Engineer: The surface the binder covers is a mostly greasy helical face, flanked by a short polar loop and by strands that carry charge. It belongs to a transcriptional regulator of the HxlR family from Terriglobus roseus, and the sequence may be only one domain of it. The binder is an antibody Fv, with heavy and light chains marked H: and L:, each numbered sequentially from its first residue.
Target sequence: MPVDRKRFSSCPIERTLAVLSGRWKAVVVLNLFSGSKRYSDLLRHATGVTERVLTQVLRELEEDGVVQKTDGFWRLTELGFNLIAAMNGLLAWGVQHANALPER
Starting antibody, VH and VL: VH: EVQLVQSGAEVKKPGESLKISCKGSGYTFTGDYMHWVRQAPGQRLEWMGSIDELNGKTAYNQKFKDRFVFSLDTSVSTAYLQISSLKAEDTAVYYCARPGGDPSAYWGQGTTVTVSS VL: DIQMTQSPSSVSASVGDRVTITCSASQGIGLILNWYQQKPGKAPKLLIYHASNLASGVPSRFSGSGSGTDFTLTISSLQPEDFATYYCQYFYSKLWTFGGGTKLEIK

Predicted structure:
């Protein structure tokens, strides 16, 4: 039997969080905003990620239609580019409230 | 190594046309966007727009929507900037540049265009 | 459209001085900001990527900081080869925006 396609919550914020959930999905998307990258470039820039985790992150982002691979390079799709405003909003909130959310 | 090599300097008269080439090597020419940047003598860098190497879709800075056309020939890994109805204010250095790889961006050497009456 | 405002537009300084150049975005851009150095007749050279990361081969006297809307390039002790024009850039792969530039001149 074919595996069911991933389904998202009818709640918009849960839908967005499902796309970006986990430590490394946001990191990978941010690295691709500046341009396409080879797997080895992403592995190097995401300090501390393992190959197994990075491979899974890229697979999930590709399954969600956020990234695509062309000729050995990963890049954002149009859907992936549409995340930029939302991600910048989250970063702005984190910066604004850094005193309440101190670094470890 | 990624390289972007541009065609040579051009000297033109007002009303003429020209086509600048930017040939890429050391990467797969369909993986990202090619950007065009203009710099008039003594002036700031101006982003002109970009073209998606994969599908030819363009995005132009509003200032450059008229008379400036980006195109590609992927069979020879080359991007083109065509300028029609040249004006004296088109005198500038024109750069191609692309993101990707490490570091994040690669620049061509620039093509100097002089439009004089 | 995102606009980048650089200040100052020019600065006169002496070798050994500490110089700070700022760049402000019209809306939040996270960390998607590069700094470039450009010398006359040359293509821009990448100094700092993702706001704070030093590009390969760039001396450690250069540093970048900031996130969101406000960004800073600092040169801790100017050297003769640092007199150039500096640009910030919002750079995602599809669309770029440059600041107006800061010309750093020897006093």
What does this antibody hold on to, and how solid is the evidence?

Analyst: Every structure here is modelled and every verdict on binding is inferred from those models; nothing has been measured. In the starting model, the light chain leans on the helices: L:Ile32 sits against target Phe33 and Ile84, and L:Tyr92 against target Phe81 and Ile84. The heavy chain handles the polar edge. H:Asp32 hydrogen-bonds to target Ser36, and H:Asp52 forms a salt bridge with target Arg75. At the other end of the light chain's reach, L:Lys94 pairs with target Glu78. This antibody is the first parent.

Engineer: Start with CDR-L1. Should I expect L:G30L to leave binding to the target intact, or change it?

Analyst: Change it, for the better, according to the predictions. L:Gly30 only grazes target Asn88 and Leu91. L:Leu30 lies against target Leu30, Phe33, Ile84, Met87, Asn88 and Leu91, and its backbone hydrogen-bonds to target Asn88. The likely reason is that a greasy side chain suits a greasy patch that glycine leaves uncovered. H:Tyr33 loses its contact with target Phe81, apparently a small price. This variant becomes the parent.

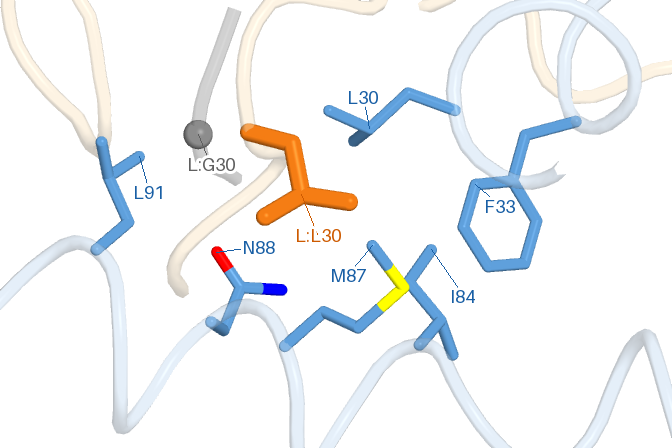
Close-up of L:G30L, with the old side chain gray, the new one orange and target residues Leu30, Phe33, Ile84, Met87, Asn88 and Leu91 blue. In every panel, a dashed line is a polar contact in that particular model; some don't hold up in repeat predictions, and the text doesn't count them.

Engineer: In CDR-H1, is there any binding benefit from H:G31Y?

Analyst: No benefit and no harm is predicted. The backbone of H:Gly31 hydrogen-bonds to target Ser36. H:Tyr31 gives that up and rests on target Phe73 instead, where H:Thr28 loses its own contact. An aromatic contact probably offsets the missing hydrogen bond. The parent stays as it was.

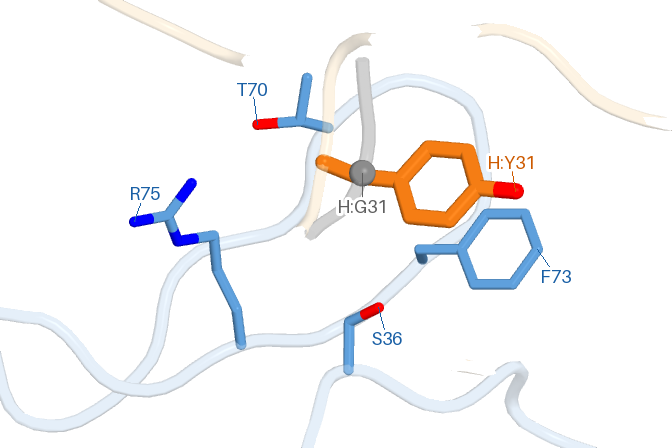
Close-up of H:G31Y with target residues Ser36, Thr70, Phe73 and Arg75.

Engineer: At the same position, is the H:G31E variant a stronger binder?

Analyst: No, it's predicted to be a weaker binder. The backbone hydrogen bond to target Ser36 goes, and the model cannot place H:Glu31 with any certainty. Target Asp71 is close to this loop, so a second negative charge may be unwelcome, and glutamate lacks the aromatic ring that tyrosine offers. The parent is kept.

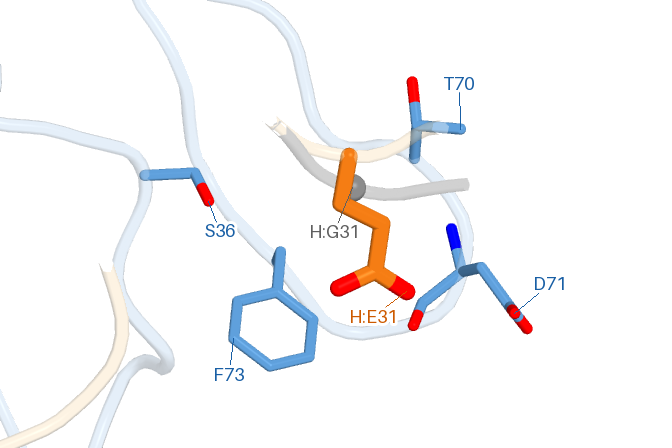
Close-up of H:G31E with target residues Ser36, Thr70, Asp71 and Phe73.

Engineer: Next door, categorise H:D32Y: affinity-enhancing, affinity-reducing, or affinity-neutral.

Analyst: Affinity-reducing, and by a large margin in the predictions. In the parent, H:Asp32 sits against target Gly35 and Ser36 and hydrogen-bonds to both the side chain and the backbone of Ser36. H:Tyr32 has no reliable placement in the model. A bulky ring probably cannot stand in for a compact, charged group here. The parent is unchanged.

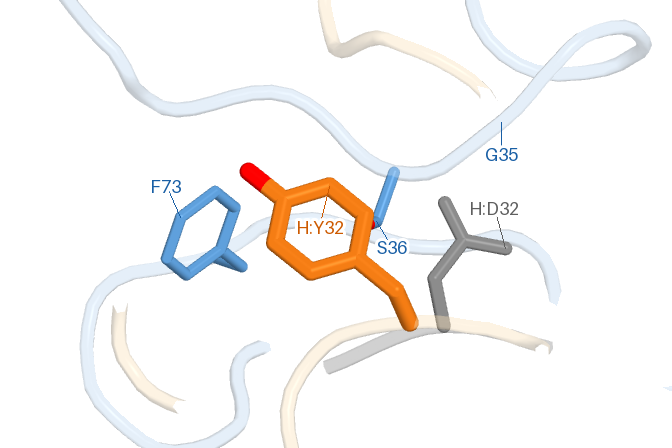
Close-up of H:D32Y, the variant laid onto the earlier design's pose, with target residues Gly35, Ser36 and Phe73.

Engineer: True or false: H:D32T, a smaller change, would cost the binder some of its binding to the target.

Analyst: True, some binding is predicted to be lost, though less than with tyrosine. H:Thr32 just brushes target Ser34 and Gly35, and the hydrogen bonds to Ser36 are gone. Threonine is small and polar, so the missing carboxylate is the likeliest cause. New contacts elsewhere, including H:Tyr33 against target Phe81, evidently don't make up for it. The parent remains.

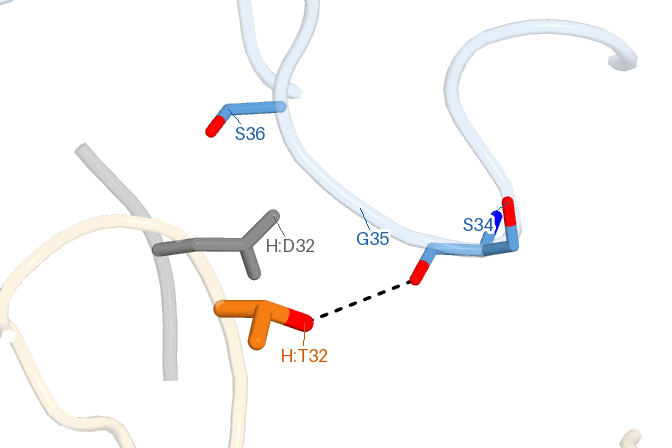
Close-up of H:D32T with target residues Ser34, Gly35 and Ser36.

Engineer: Moving to CDR-L3, should I expect L:S93Y to leave binding intact, or change it?

Analyst: Leave it intact, as far as the models can tell. Both residues pair backbone to backbone with target Phe33. L:Tyr93 adds a hydrogen bond to target Glu78 and a contact with Phe81, but L:Lys94 then loses its salt bridge with that same Glu78 and its own hold on Phe81. The newcomer seems to replace its neighbour's contacts more than add to them. The parent carries on.

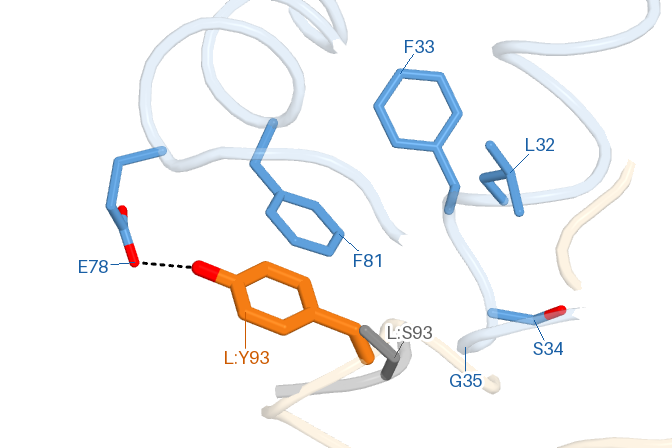
Close-up of L:S93Y with target residues Leu32, Phe33, Ser34, Gly35, Glu78 and Phe81.

Engineer: In CDR-H2, any binding benefit from H:L54F?

Analyst: None; the substitution is a predicted liability. The contacts don't explain why. Leucine and phenylalanine both lie against target Thr70, and the only recorded loss is H:Thr28 against target Phe73, which also disappears in the evenly ranked H:G31Y variant. The parent keeps its leucine.

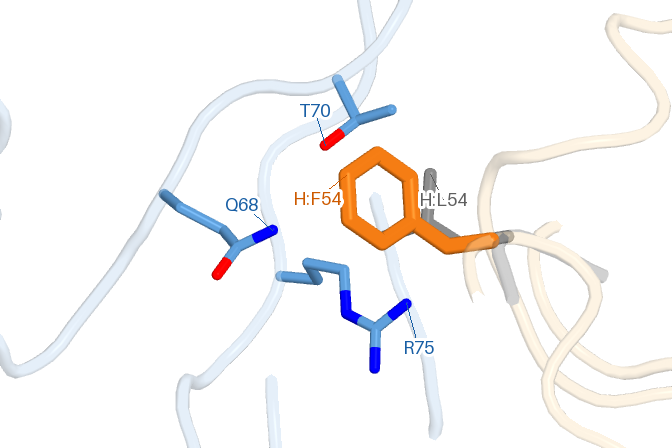
Close-up of H:L54F with target residues Gln68, Thr70 and Arg75.

Engineer: Back in CDR-H1, is the H:T30S variant a stronger binder?

Analyst: No, it's expected to bind about as well. H:Thr30 hydrogen-bonds to target Asp71, and so does H:Ser30. Both side chains carry a hydroxyl, which is probably the part that matters. The parent stands.

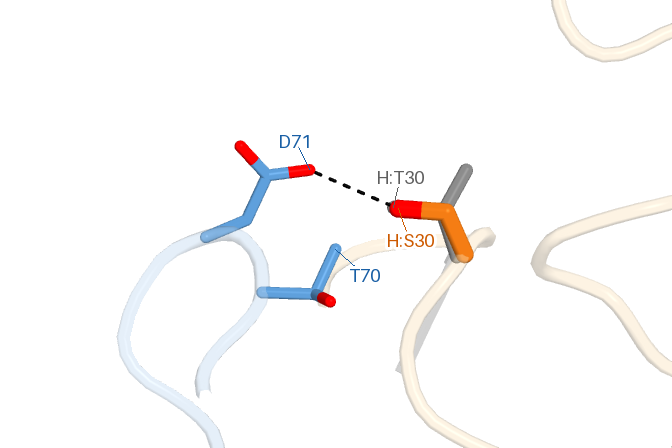
Close-up of H:T30S with target residues Thr70 and Asp71.

Engineer: In CDR-L3, categorise L:F91V: affinity-enhancing, affinity-reducing, or affinity-neutral.

Analyst: Affinity-reducing, by prediction. L:Phe91 covers target Ser34, while L:Val91 makes only glancing contact with target Phe33. Nearby, L:Tyr92 lets go of target Phe33 and Phe81, and L:Ser93 loses its backbone pairing with Phe33. Valine is probably too small to fill the space and keep the loop in place. The parent is retained.

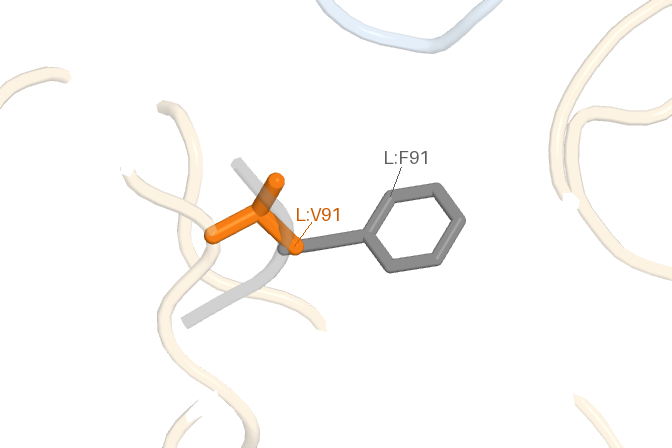
Close-up of L:F91V, the old binder laid onto the new pose, with no target residue close enough to be drawn.

Engineer: On to CDR-H3. True or false: H:P99F would cost the binder some of its binding.

Analyst: True, a loss is predicted. H:Pro99 rests on target Gly35, and the model gives H:Phe99 no dependable position. A larger, more flexible side chain may not settle where compact, rigid proline does. The parent does not change.

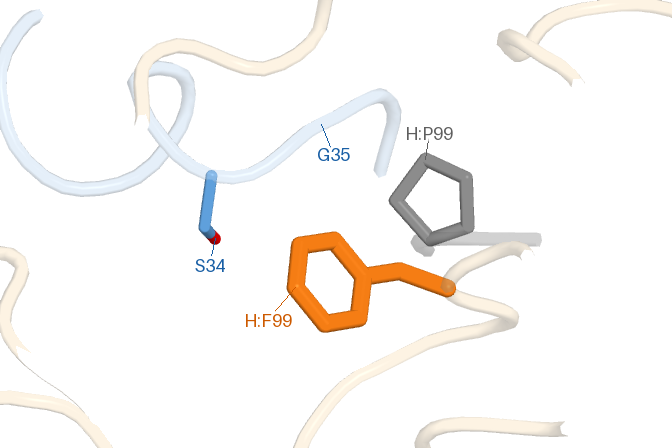
Close-up of H:P99F with target residues Ser34 and Gly35.

Engineer: Returning to the parent's L:Leu30, should I expect L:L30I to leave binding intact, or change it?

Analyst: Leave it intact, the predictions say. L:Ile30 keeps the backbone hydrogen bond to target Asn88 and touches the same residues except Met87. Isoleucine is as greasy as leucine and about the same size, which probably accounts for the tie. Elsewhere, H:Tyr33 loses its hydrogen bond to target Arg75 while H:Asp102 gains one to target His45. The parent keeps leucine.

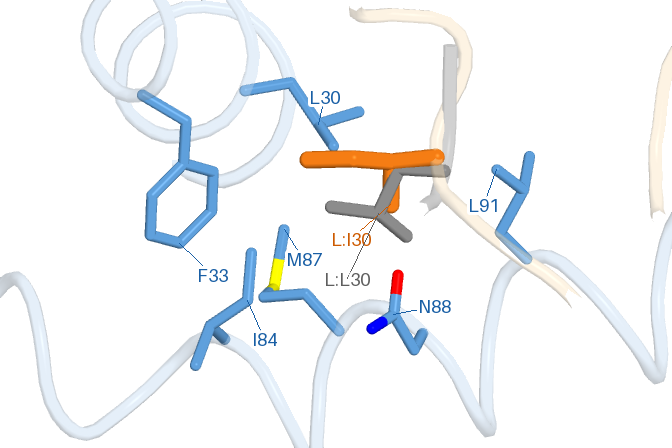
Close-up of L:L30I with target residues Leu30, Phe33, Ile84, Met87, Asn88 and Leu91.

Engineer: At the CDR-H3 proline again, any binding benefit from H:P99L?

Analyst: None; it's a severe liability in the predictions. H:Leu99 also lacks a trustworthy placement, and the contact with target Gly35 is lost. Leucine is smaller than phenylalanine yet fares worse, so bulk alone cannot be the explanation. Losing proline's rigidity would fit both variants. The parent stays.

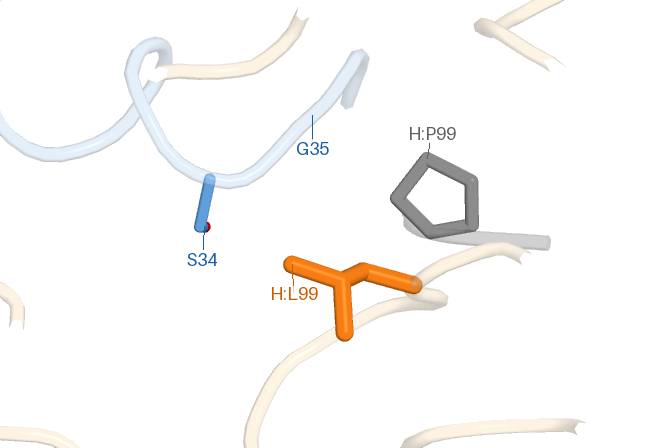
Close-up of H:P99L with target residues Ser34 and Gly35.

Engineer: In CDR-L1, is the L:G28D variant a stronger binder?

Analyst: No, it's modelled as a weaker binder. The backbone hydrogen bond from position 28 to target Asn88 survives, and L:Asp28 also touches that residue. However, L:Leu30 loses its own backbone hydrogen bond to Asn88, which may be where the cost lies. The parent is unaltered.

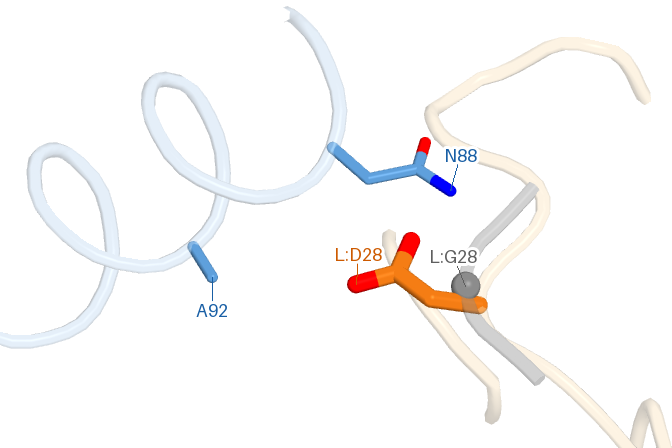
Close-up of L:G28D with target residues Asn88 and Ala92.

Engineer: In CDR-L3, categorise L:Y90W: affinity-enhancing, affinity-reducing, or affinity-neutral.

Analyst: Affinity-neutral, by prediction. L:Tyr90 and L:Trp90 both make only marginal contact with target Ile84. Swapping one aromatic for another at the rim probably gives the interface little to respond to. The parent goes forward as it is.

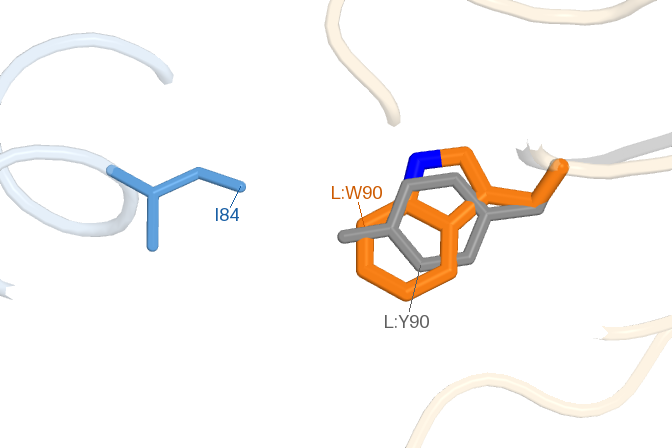
Close-up of L:Y90W with target residue Ile84.

Engineer: Back at position 28, true or false: L:G28H would cost the binder some of its binding to the target.

Analyst: False; binding is predicted to be retained. L:His28 keeps the backbone hydrogen bond to target Asn88 and reaches target Ala92. Unlike the aspartate variant, this one leaves the L:Leu30 backbone bond in place, which may be why it holds level. H:Asp32 loses its packing against target Ser36, with no visible penalty. The parent remains in use.

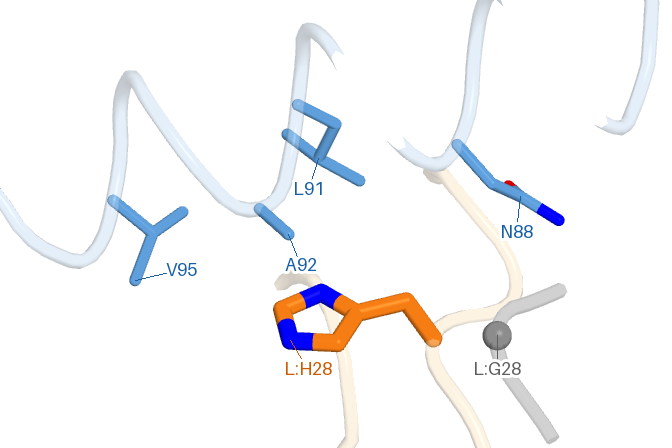
Close-up of L:G28H with target residues Asn88, Leu91, Ala92 and Val95.

Engineer: One more at L:Leu30: should I expect L:L30K to leave binding intact, or change it?

Analyst: Change it, for the worse, in the predictions. L:Lys30 has no lasting contact with the target, so the whole set made by leucine vanishes, along with the backbone hydrogen bond from L:Gly28 to target Asn88. A positive charge is probably a poor match for this greasy patch. The parent keeps L:Leu30.

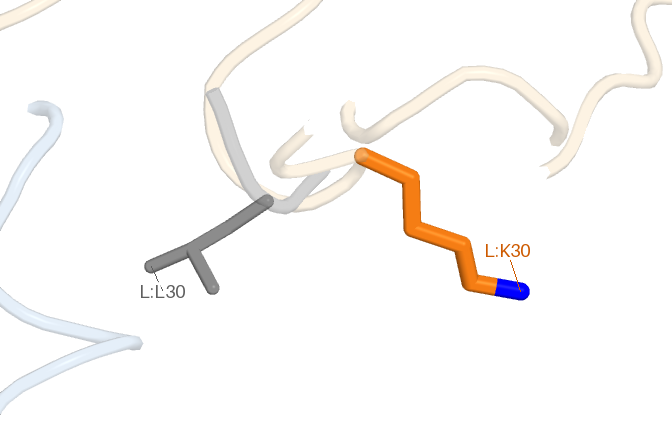
Close-up of L:L30K, the old binder laid onto the new pose, with no target residue close enough to be drawn.

Engineer: In CDR-H3, any binding benefit from H:P103Y?

Analyst: Yes, a large predicted benefit. H:Pro103 has no stable contact with the target. H:Tyr103 hydrogen-bonds to target Asn31 and lies against Asn31, Lys37, Asp41 and His45. An aromatic side chain with a hydroxyl probably suits this mixed, polar patch. The antibody also shifts on the target: H:Lys57 gains a salt bridge with target Glu78, while H:Asp102 loses its own with Arg44. The gain therefore can't be assigned to the tyrosine's contacts alone. This variant becomes the parent.

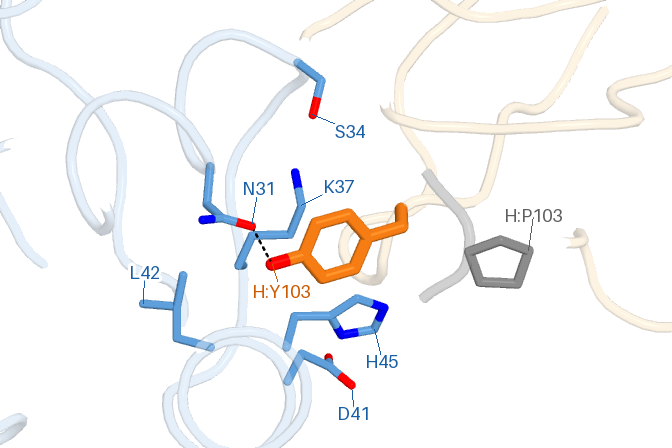
Close-up of H:P103Y with target residues Asn31, Ser34, Lys37, Asp41, Leu42 and His45.

Engineer: Which design stands as the overall best, then?

Analyst: The one carrying L:G30L and H:P103Y together, predicted to bind far better than the starting antibody. Its modelled interface earns moderate confidence, not certainty.
Final sequence, VH and VL: VH: EVQLVQSGAEVKKPGESLKISCKGSGYTFTGDYMHWVRQAPGQRLEWMGSIDELNGKTAYNQKFKDRFVFSLDTSVSTAYLQISSLKAEDTAVYYCARPGGDYSAYWGQGTTVTVSS VL: DIQMTQSPSSVSASVGDRVTITCSASQGILLILNWYQQKPGKAPKLLIYHASNLASGVPSRFSGSGSGTDFTLTISSLQPEDFATYYCQYFYSKLWTFGGGTKLEIK

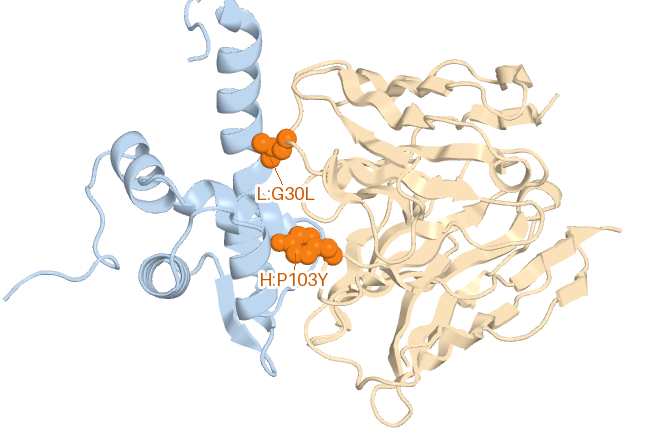
The whole final complex, target pale blue and binder pale orange, with the side chains that differ from the start shown as orange spheres.

Engineer: What does this target want from a binder?

Analyst: The predictions favor a greasy side chain at L:30, facing the helical patch around target Leu30, Met87 and Leu91. Leucine and isoleucine rank level there, glycine leaves the patch open, and lysine loses it. At H:103, they favor tyrosine over proline, to reach target Asn31 and His45, although the accompanying shift in pose clouds the reason.

On the polar loop, keep aspartate at H:32 for target Ser36, since neither threonine nor tyrosine replaces it. Keep proline at H:99 beside target Gly35, and phenylalanine at L:91 over Ser34. A hydroxyl at H:30 serves target Asp71, whether from threonine or serine. H:Asp52 opposite target Arg75, and L:Lys94 and H:Lys57 opposite Glu78, make sensible charge pairs in the final model, though no substitution tests them directly.

Some positions are more tolerant. H:31 accepts glycine or tyrosine but not glutamate, L:28 accepts glycine or histidine but not aspartate, and L:90 and L:93 each take the one larger aromatic tried. What to avoid is added negative charge at H:31 or L:28, positive charge at L:30, and any swap at H:99 like the two seen here. Leucine also looks preferable to phenylalanine at H:54, for reasons the contacts leave open.